The target was diamine N-acetyltransferase from Oxalobacteraceae.

Target sequence: MSSNVTLEEITGHNFEAFMEMELPEHQRDFIASNAFSIAQAKFYADYIPRGICCDGEPAGFLLYDRQSNDNPGEYGIYRFMVDFPRQGQGIGRRAMALLLDELKAKPDVKLITICYKPGNVAARTFYQSFGFEETGLDEIGEMIAAIKVAA

Starting minibinder sequence: ERRRRRATDAGDPFELVRVYPGETDDPERPRRILELRRREDGRLRTFALESDPDGDLVLYELPR

In silico complex, binder last:
């Protein structure tokens, strides 16, 4: 059955639900907490947090940088997660497709990147299925993968 | 402060040490207290995260 997945803004009315989301133990070291990400976005204007909702209910969270590495046109997806009880239902795939459609529609977009720890094999396989191609490790050991958007 | 790689909080100047509910006069406007530690010197700084009257999410530092 197809679920209605949407990307929503994080507001003063919904932020608690996203902060309270959980990951299984083996995933917790791969990504910063949603609480940290939401706070971080208040310090960096280019960090855009979004809620992932399924049939109107909170289901996940993502954060991207609309000017990654201070490069105009480079959008970096830094955090992407589905709440533990909601995993395995295709929500993540639907949310990533929505996000990529949204970013590719930005008038300035040239490059979409994603980052993950190299040991996160599930993330690597998932992102490769969307066309992300690995470009190498960064200075702190996270893998960077990219989609080049045609000019 | 330079922002680099971003899946984790590694490389950020701060780390989140603790989050807990704050006092609020309005249960429809929840408040969370965040304790962030600056990695450079280990000093803790405390912030509140809550709704403003228009429903926008705001973050501000609490006095010591």
């Amino acid at each position: 059955m197809s679920s209605n997945v949407t990307l929503e803004e994080i507001t003063g009315h919904n932020f608690e639900a996203f902060m309270e989301m959980e990951l299984p133990e083996h995933q917790r070291d791969f990504i910063a907490s949603n609480a940290f990400s939401i706070a971080q976005a208040k310090f960096y204007a280019d960090y855009i947090p979004r809620g992932i909702c399924c049939d109107g209910e909170p289901a996940g969270f993502l954060l991207y940088d609309r000017q990654s590495n201070d490069n105009p046109g480079e959008y970096g997806i830094y955090r992407f997660m589905v709440d533990f009880p909601r995993q395995g239902q295709g929500i993540g795939r639907r949310a990533m497709a929505l996000l990529l459609d949204e970013l590719k529609a930005k008038p300035d977009v040239k490059l979409i990147t994603i980052c993950y720890k190299p040991g996160n094999v599930a993330a690597r396989t998932f992102y490769q299925s969307f066309g992300f191609e690995e470009t190498g490790l960064d200075e702190i050991g996270e893998m960077i993968a990219a989609i080049k958007v045609a000019a | 402060e330079r922002r680099r790689r971003r899946a984790t909080d590694a490389g950020d100047p701060f780390e989140l040490v603790r989050v807990y509910p704050g006092e609020t006069d309005d249960p429809e406007r929840p408040r969370r207290i965040l304790e962030l530690r600056r990695r450079e010197d280990g000093r803790l700084r405390t912030f509140a995260l809550e709704s403003d009257p228009d429903g926008d999410l705001v973050l501000y530092e609490l006095p010591r």

Every structure and every effect on binding described here came from computer prediction, and none was measured.

The first step was P30K/L36A. The binder's Pro30, in a loop, lay against the target's Phe15 and Glu16, while Leu36, on the binder's second strand, rested on the target's Phe43. The pair was computed to be strongly unfavorable, and the starting design remained the running best. The variant could not be placed reliably on the target, so there were no new contacts to interpret. Losing the rigidity of proline or the hydrophobic bulk of leucine might have been responsible, but the two effects could not be separated.

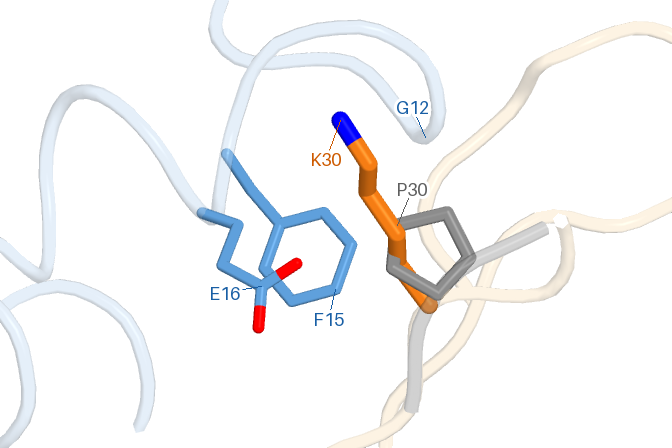
P30K is shown near Gly12, Phe15 and Glu16 of the target, with the old side chain in gray, the new one in orange and target residues in blue. In every panel, a dashed line is a polar contact in that particular model; the text follows the consensus of the predictions, so the two can differ.

S51N changed a serine on the binder's third strand that sat against the target's Gly12. It ranked lower than the running best and was dropped. Asn51 still met Gly12, and the binder's Thr8 picked up a contact with the target's Phe30. The larger amide may have fitted poorly so near the target's backbone, though the contacts showed no clear cause.

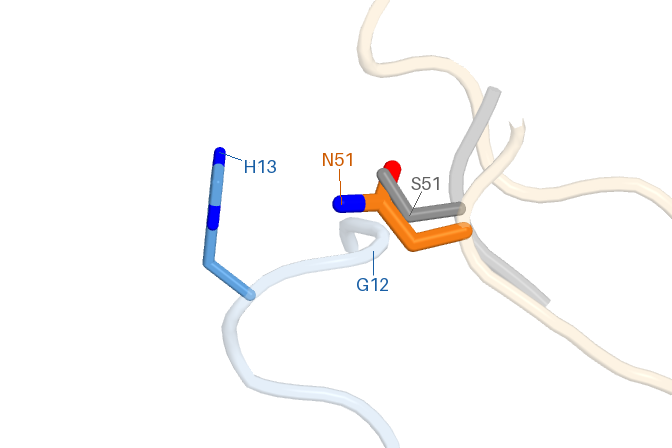
S51N is shown beside the target's Gly12 and His13.

Next came R32Y on the second strand, where the arginine lay across the target's Phe15, Glu16 and Met19 and formed salt bridges with Glu16 and Glu20. The ranking was essentially unchanged, and the swap was not kept. Tyr32 covered the same helical patch and hydrogen-bonded to those glutamates, while the binder's Leu36, Leu49 and Leu59 gained contacts with the target's Phe36, Ile38 and Ala39, respectively. A large side chain able to donate a hydrogen bond apparently served about as well as a charged one.

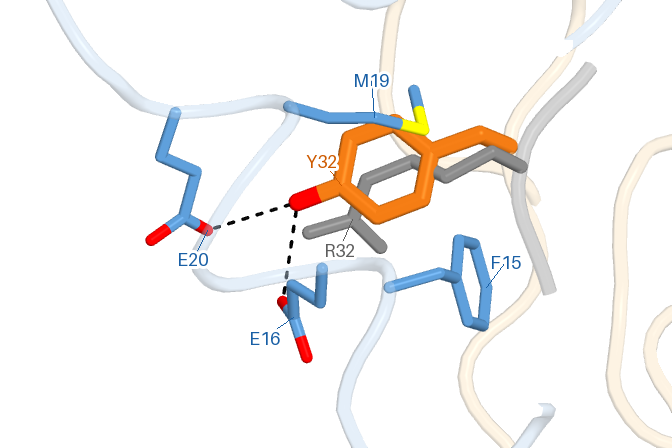
R32Y appears with the target's Phe15, Glu16, Met19 and Glu20.

V58I enlarged a fourth-strand valine that only grazed the target's Lys42. It was computed to be about neutral, leaving the running best in place. Ile58 stayed just as marginal to the interface, so its extra carbon probably had little to pack against.

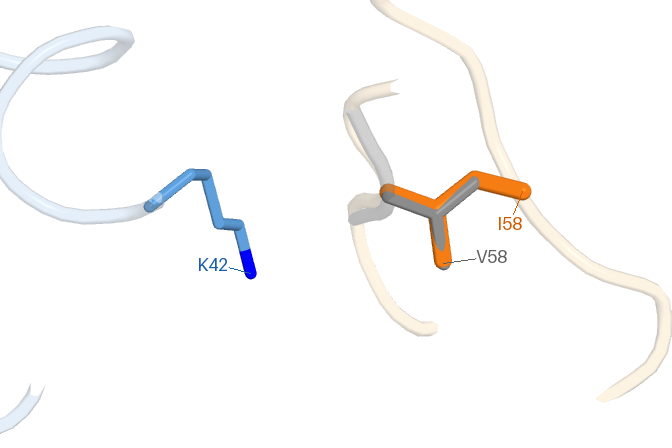
V58I is drawn with the target's Lys42.

A7S lay in the binder's N-terminal loop. The backbone of Ala7 hydrogen-bonded to the target's Arg79 and Glu142 and to the backbone of its Ala32, and the residue also touched the target's Cys115. The swap was computed to be favorable and became part of the running best. Ser7 kept the backbone bonds and used its hydroxyl to reach the target's Glu142 and the backbone of Phe30. The Cys115 contact dropped out in this model, and the binder's Thr8 lost its contacts with the target's Lys117 and Glu142. A small polar group on an already anchored backbone can form hydrogen bonds at little cost in flexibility, which likely outweighed those losses.

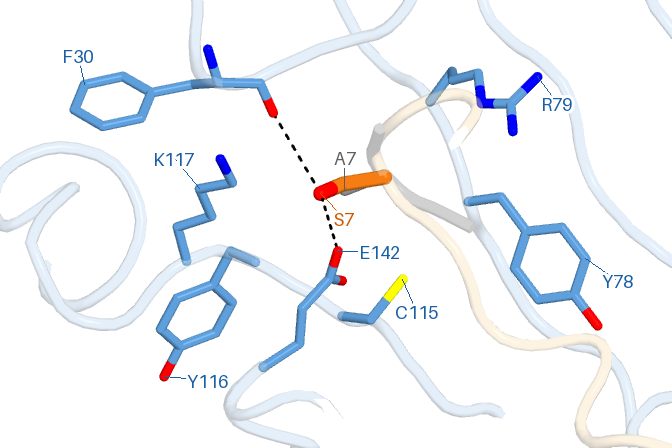
A7S is shown among target residues including Phe30, Arg79, Cys115 and Glu142.

On the design carrying Ser7, P30R replaced the loop proline next to the target's Phe15 and Glu16. It ranked about level with the running best and was not retained. Arg30 formed a salt bridge with Glu16, but neither it nor the binder's Leu49 still touched Phe15. Farther away, the binder's Arg4 and Arg5 gained contacts with the target's Tyr47 and Asn69, respectively. Gains and losses may have cancelled. Since position 30 tolerated a long basic residue, L36A became the likelier culprit in the first step, although it was never tested alone.

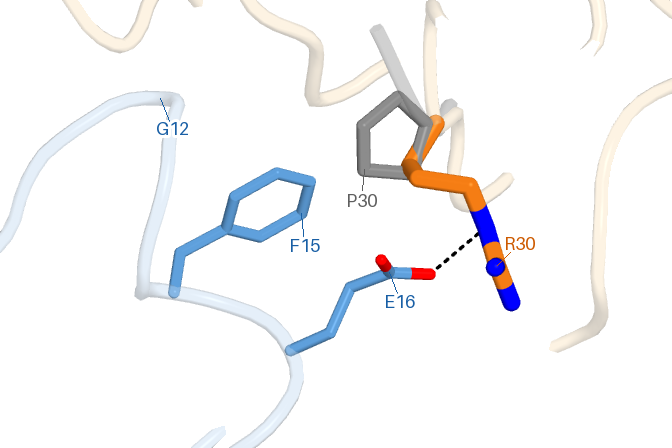
P30R is shown near the target's Gly12, Phe15 and Glu16.

E1H/L59E combined a swap at the binder's Glu1, which had no lasting target contact, with one at Leu59, a fourth-strand residue resting on the target's Lys42 and Phe43. The variant ranked lower, and neither swap was kept. His1 merely brushed the target's Asp70. Glu59 still lay against Lys42 and Phe43 but formed no salt bridge with the lysine. An unpaired carboxylate against an aromatic ring was a plausible cost, though His1 could also have contributed.

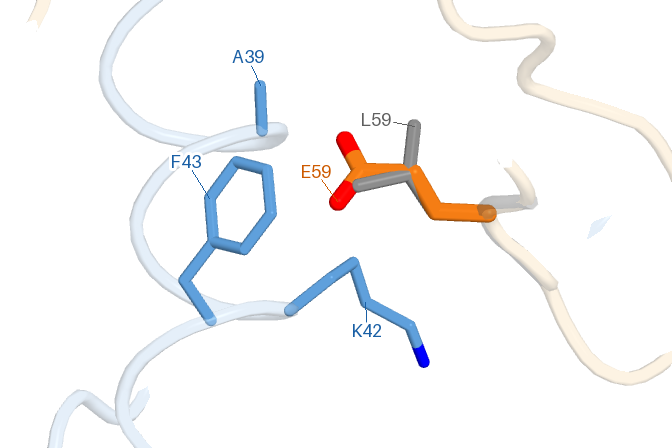
L59E appears beside the target's Ala39, Lys42 and Phe43.

The following step was R5H/R32W. In the running best, the binder's loop residue Arg5 formed a salt bridge with the target's Glu74 and leaned on its Tyr78 and Ile144, while the binder's Arg32 held the target's Phe15, Glu16, Met19 and Glu20. The pair was computed to be roughly neutral and was set aside. His5 gave up the salt bridge, hydrogen-bonded to the target's Ser68 and Asn69, and added contact with Cys115. Trp32 covered the same helix as the arginine, with a hydrogen bond to Glu16, and a little extra hydrophobic contact appeared elsewhere. Packing and hydrogen bonding seemed to make up for the lost charge pairing.

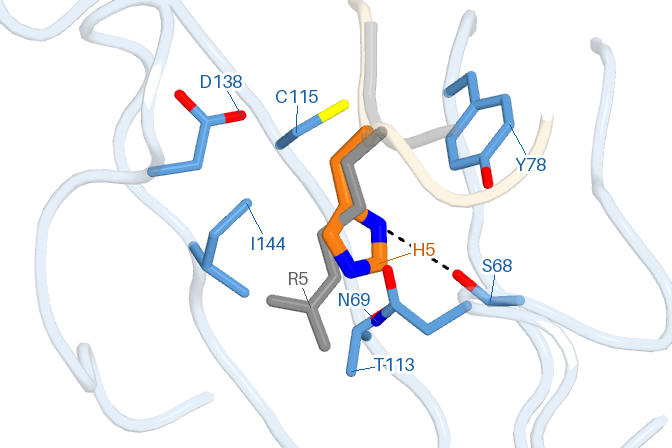
R5H is drawn with target residues including Ser68, Asn69, Tyr78, Cys115 and Ile144.

F14G removed a ring from the binder's first strand that made only glancing contact with the target's Phe36. It was computed to be unfavorable and was discarded. Gly14 remained peripheral, but the binder shifted on the target. Its Arg5 lost the target's Glu74, Tyr78 and Ile144, while its Arg6 paired with the target's Asp70 and its Pro13 met the target's Phe36 and Phe43. Glycine tends to destabilize strands, so Phe14 may have mattered by supporting the binder's own shape.

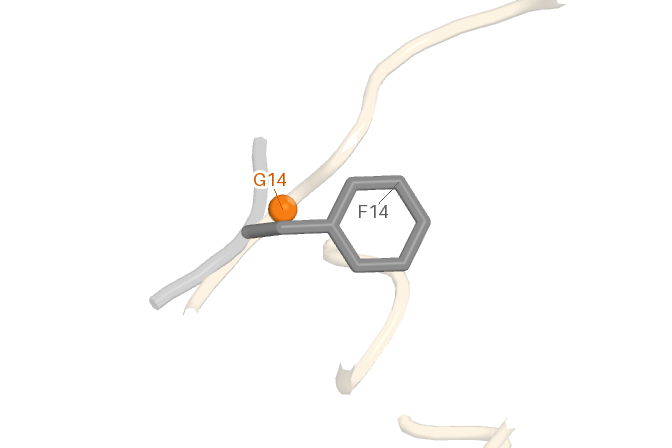
F14G is shown with no target residue near enough to be drawn.

S7K replaced the loop serine whose hydroxyl bonded to the target's Glu142 and Phe30 backbone. It ranked lower, so Ser7 stayed. Lys7 kept backbone bonds to the target's Ala32 and Arg79, and it lay against Cys115 and bonded to that residue's backbone, but the links to Phe30 and Glu142 were gone. New contacts from the binder's Arg3 and Arg6 to the target's Tyr44 and Glu139 evidently did not compensate. With both alanine and lysine ranking below serine, the site appeared to prefer a short hydrogen-bonding side chain.

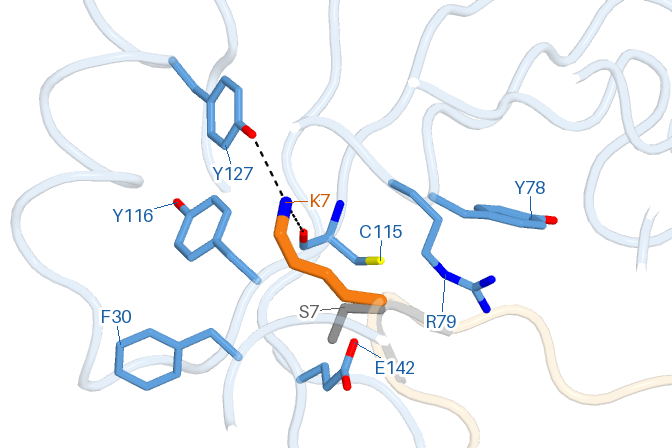
S7K is shown among target residues including Phe30, Arg79, Cys115 and Glu142.

T8D altered the adjacent loop threonine, whose backbone hydrogen-bonded to the target's Arg79. This swap was computed to be unfavorable and was left behind. Asp8 preserved that bond and formed a salt bridge with the target's Lys117, but it also came close to the target's Glu142. Repulsion between the carboxylates may have outweighed the attraction, since a new charge interacts with all of its neighbors.

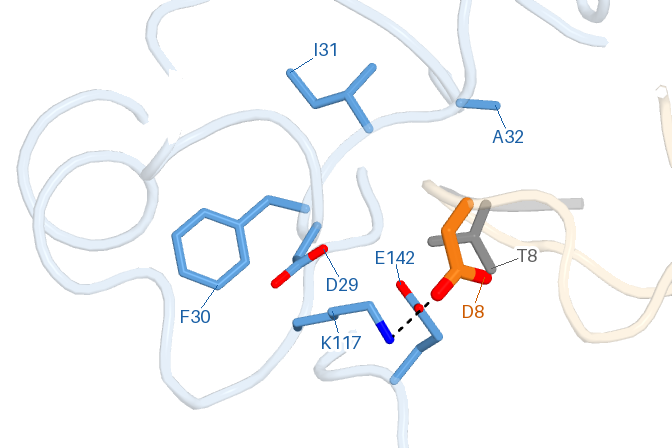
T8D appears with target residues including Asp29, Ile31, Lys117 and Glu142.

R6S shortened a loop arginine that lay on the target's Ile140 and bonded through its backbone to the target's Arg79. The variant ranked higher and became the running best, now carrying R6S/A7S. Ser6 gave up Ile140, kept the backbone bond and added a hydrogen bond to the target's Glu142. That bond probably helped to seat the loop, and removing a positive charge near Arg79 may also have helped.

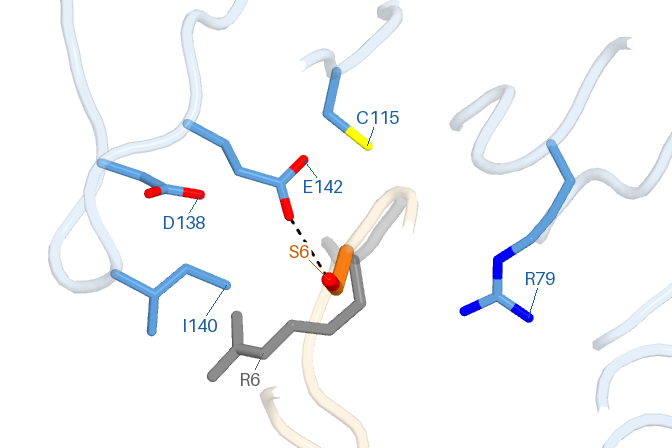
R6S is drawn with the target's Arg79, Cys115, Asp138, Ile140 and Glu142.

R3P/D9Q changed two residues of the same loop. The binder's Arg3 lay against the target's Tyr44 and Tyr47, formed salt bridges with Asp46, Asp65 and Asp70, and bonded to the backbone of Gln67. The binder's Asp9 touched the target's Phe36. The pair was computed to be favorable, and both swaps entered the running best. Pro3 kept the tyrosine contacts, while the binder's Arg2 took over the links to Asp46, Asp65 and Gln67. Gln9 stayed on Phe36. Elsewhere, the binder's Asp12, Leu49 and Leu57 lost contacts with the target's Tyr44, Phe15 and Lys42, respectively. Proline may have stiffened the loop with Arg2 facing the acidic patch, and a neutral amide may have suited Phe36 better than a carboxylate, but neither swap could be credited alone.

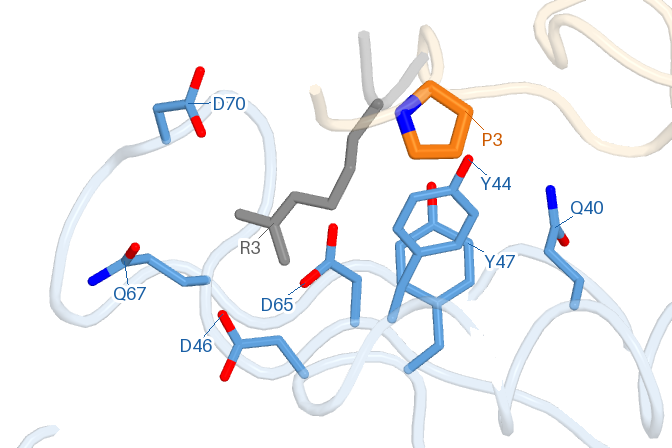
R3P is shown with target residues including Tyr44, Asp46, Tyr47, Asp65 and Asp70.

In T8N/L59F, the binder's Thr8 had been touching the target's Ile31 and bonding by its backbone to Arg79, and the binder's Leu59 had been resting on the target's Lys42 and Phe43. The combination ranked lower and was not carried forward. Asn8 kept the threonine's contacts, Phe59 additionally reached the target's Ala39, and the binder's Leu49 and Leu57 gained packing too. The contacts therefore did not explain the decline. Both asparagine and the earlier aspartate lack threonine's beta branch, which might have mattered for loop shape, but Phe59 could equally have been at fault.

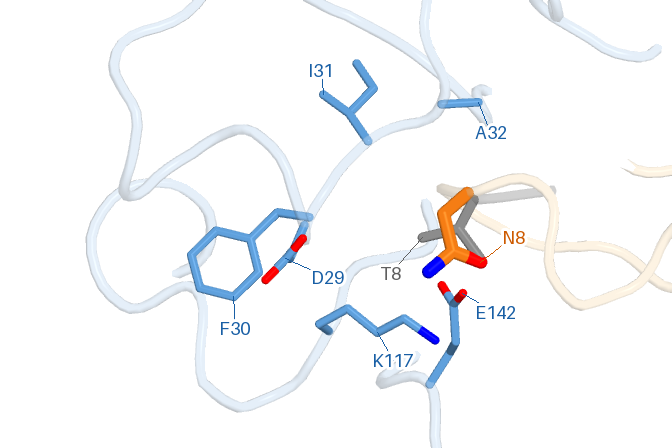
T8N appears with target residues including Phe30, Ile31, Ala32 and Glu142.

Q9V replaced the loop glutamine lying on the target's Phe36. It was computed to be unfavorable, and Gln9 was retained. Val9 touched the same ring, so the contacts offered no explanation. A short, branched side chain may have suited the loop or the ring less well than a longer, flexible one.

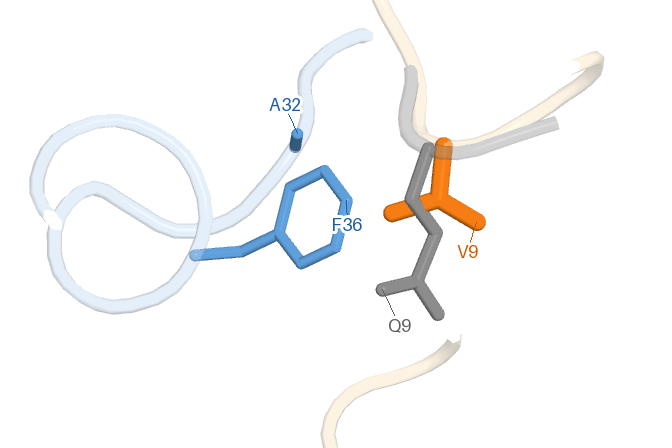
Q9V is drawn beside the target's Ala32 and Phe36.

R2Q exchanged the binder's Arg2, which in the running best formed salt bridges with the target's Asp46, Asp65 and Asp70 and bonded to the backbone of Gln67. It ranked lower and was rejected. Gln2 made none of these interactions and only skimmed the target's Tyr44, while the binder's Arg4 lost its packing against the target's Glu139. The acidic cluster most likely needed a positive partner, which a neutral amide could not supply.

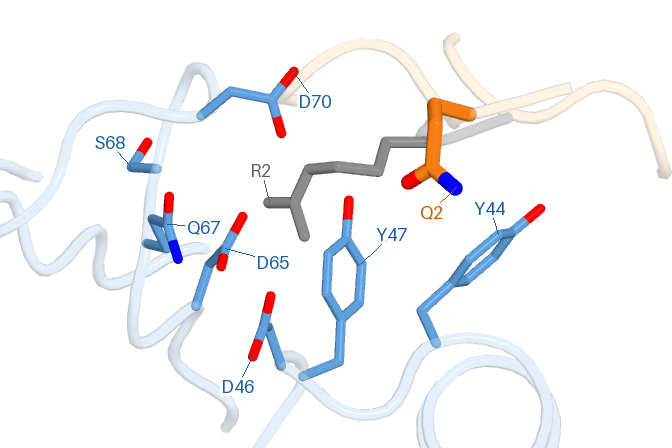
R2Q is shown with target residues including Tyr44, Asp46, Asp65, Gln67 and Asp70.

The best design overall carried R3P/R6S/A7S/D9Q, all in the N-terminal loop. It ranked far higher than the starting design, and its interface was predicted with confidence.

Final sequence: ERPRRSSTQAGDPFELVRVYPGETDDPERPRRILELRRREDGRLRTFALESDPDGDLVLYELPR

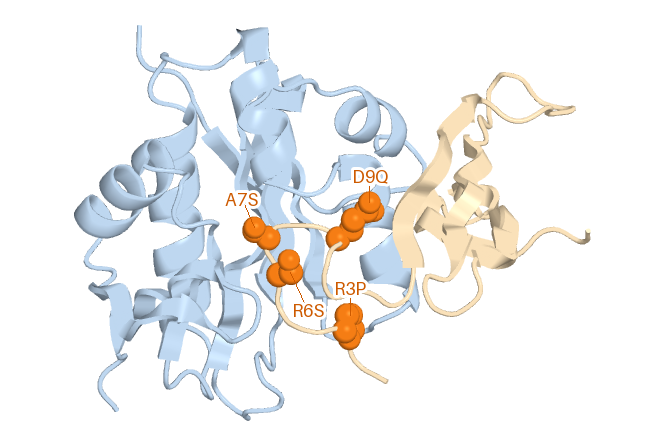
The whole final complex is shown with the target in pale blue, the binder in pale orange and the side chains that differ from the start as orange spheres.

For this target, the predictions favored a binder loop matched to a series of polar sites. Arg2 supplied a positive charge to the target's Asp46, Asp65 and Asp70, with the binder's Pro3 against the neighboring tyrosines. The binder's Arg4 and Arg5 paired with the target's Glu139 and Glu74, although histidine was tolerated at position 5 alongside R32W. Small hydroxyl side chains were preferred at binder positions 6 and 7, where they bonded to the target's Glu142 while the backbone engaged Arg79 and Ala32. Threonine at position 8 and glutamine at position 9 completed the best loop, against the target's Ile31 and Phe36.

On the binder's strands, the predictions favored keeping the hydrophobic face that covered the target's helices: Leu16 on the target's Ala35 and Phe36, Leu49 and Leu57 on its Met19 and Phe15, and Leu36, Phe47 and Leu59 around its Phe43. Binder position 32 accepted large hydrogen-bond donors, whether charged or aromatic. The single swaps to avoid were glutamine at position 2, lysine at 7, aspartate at 8, valine at 9, glycine at 14 and asparagine at 51. Shrinking the binder's Leu36 or replacing its Leu59 also looked risky, though that evidence came only from paired swaps.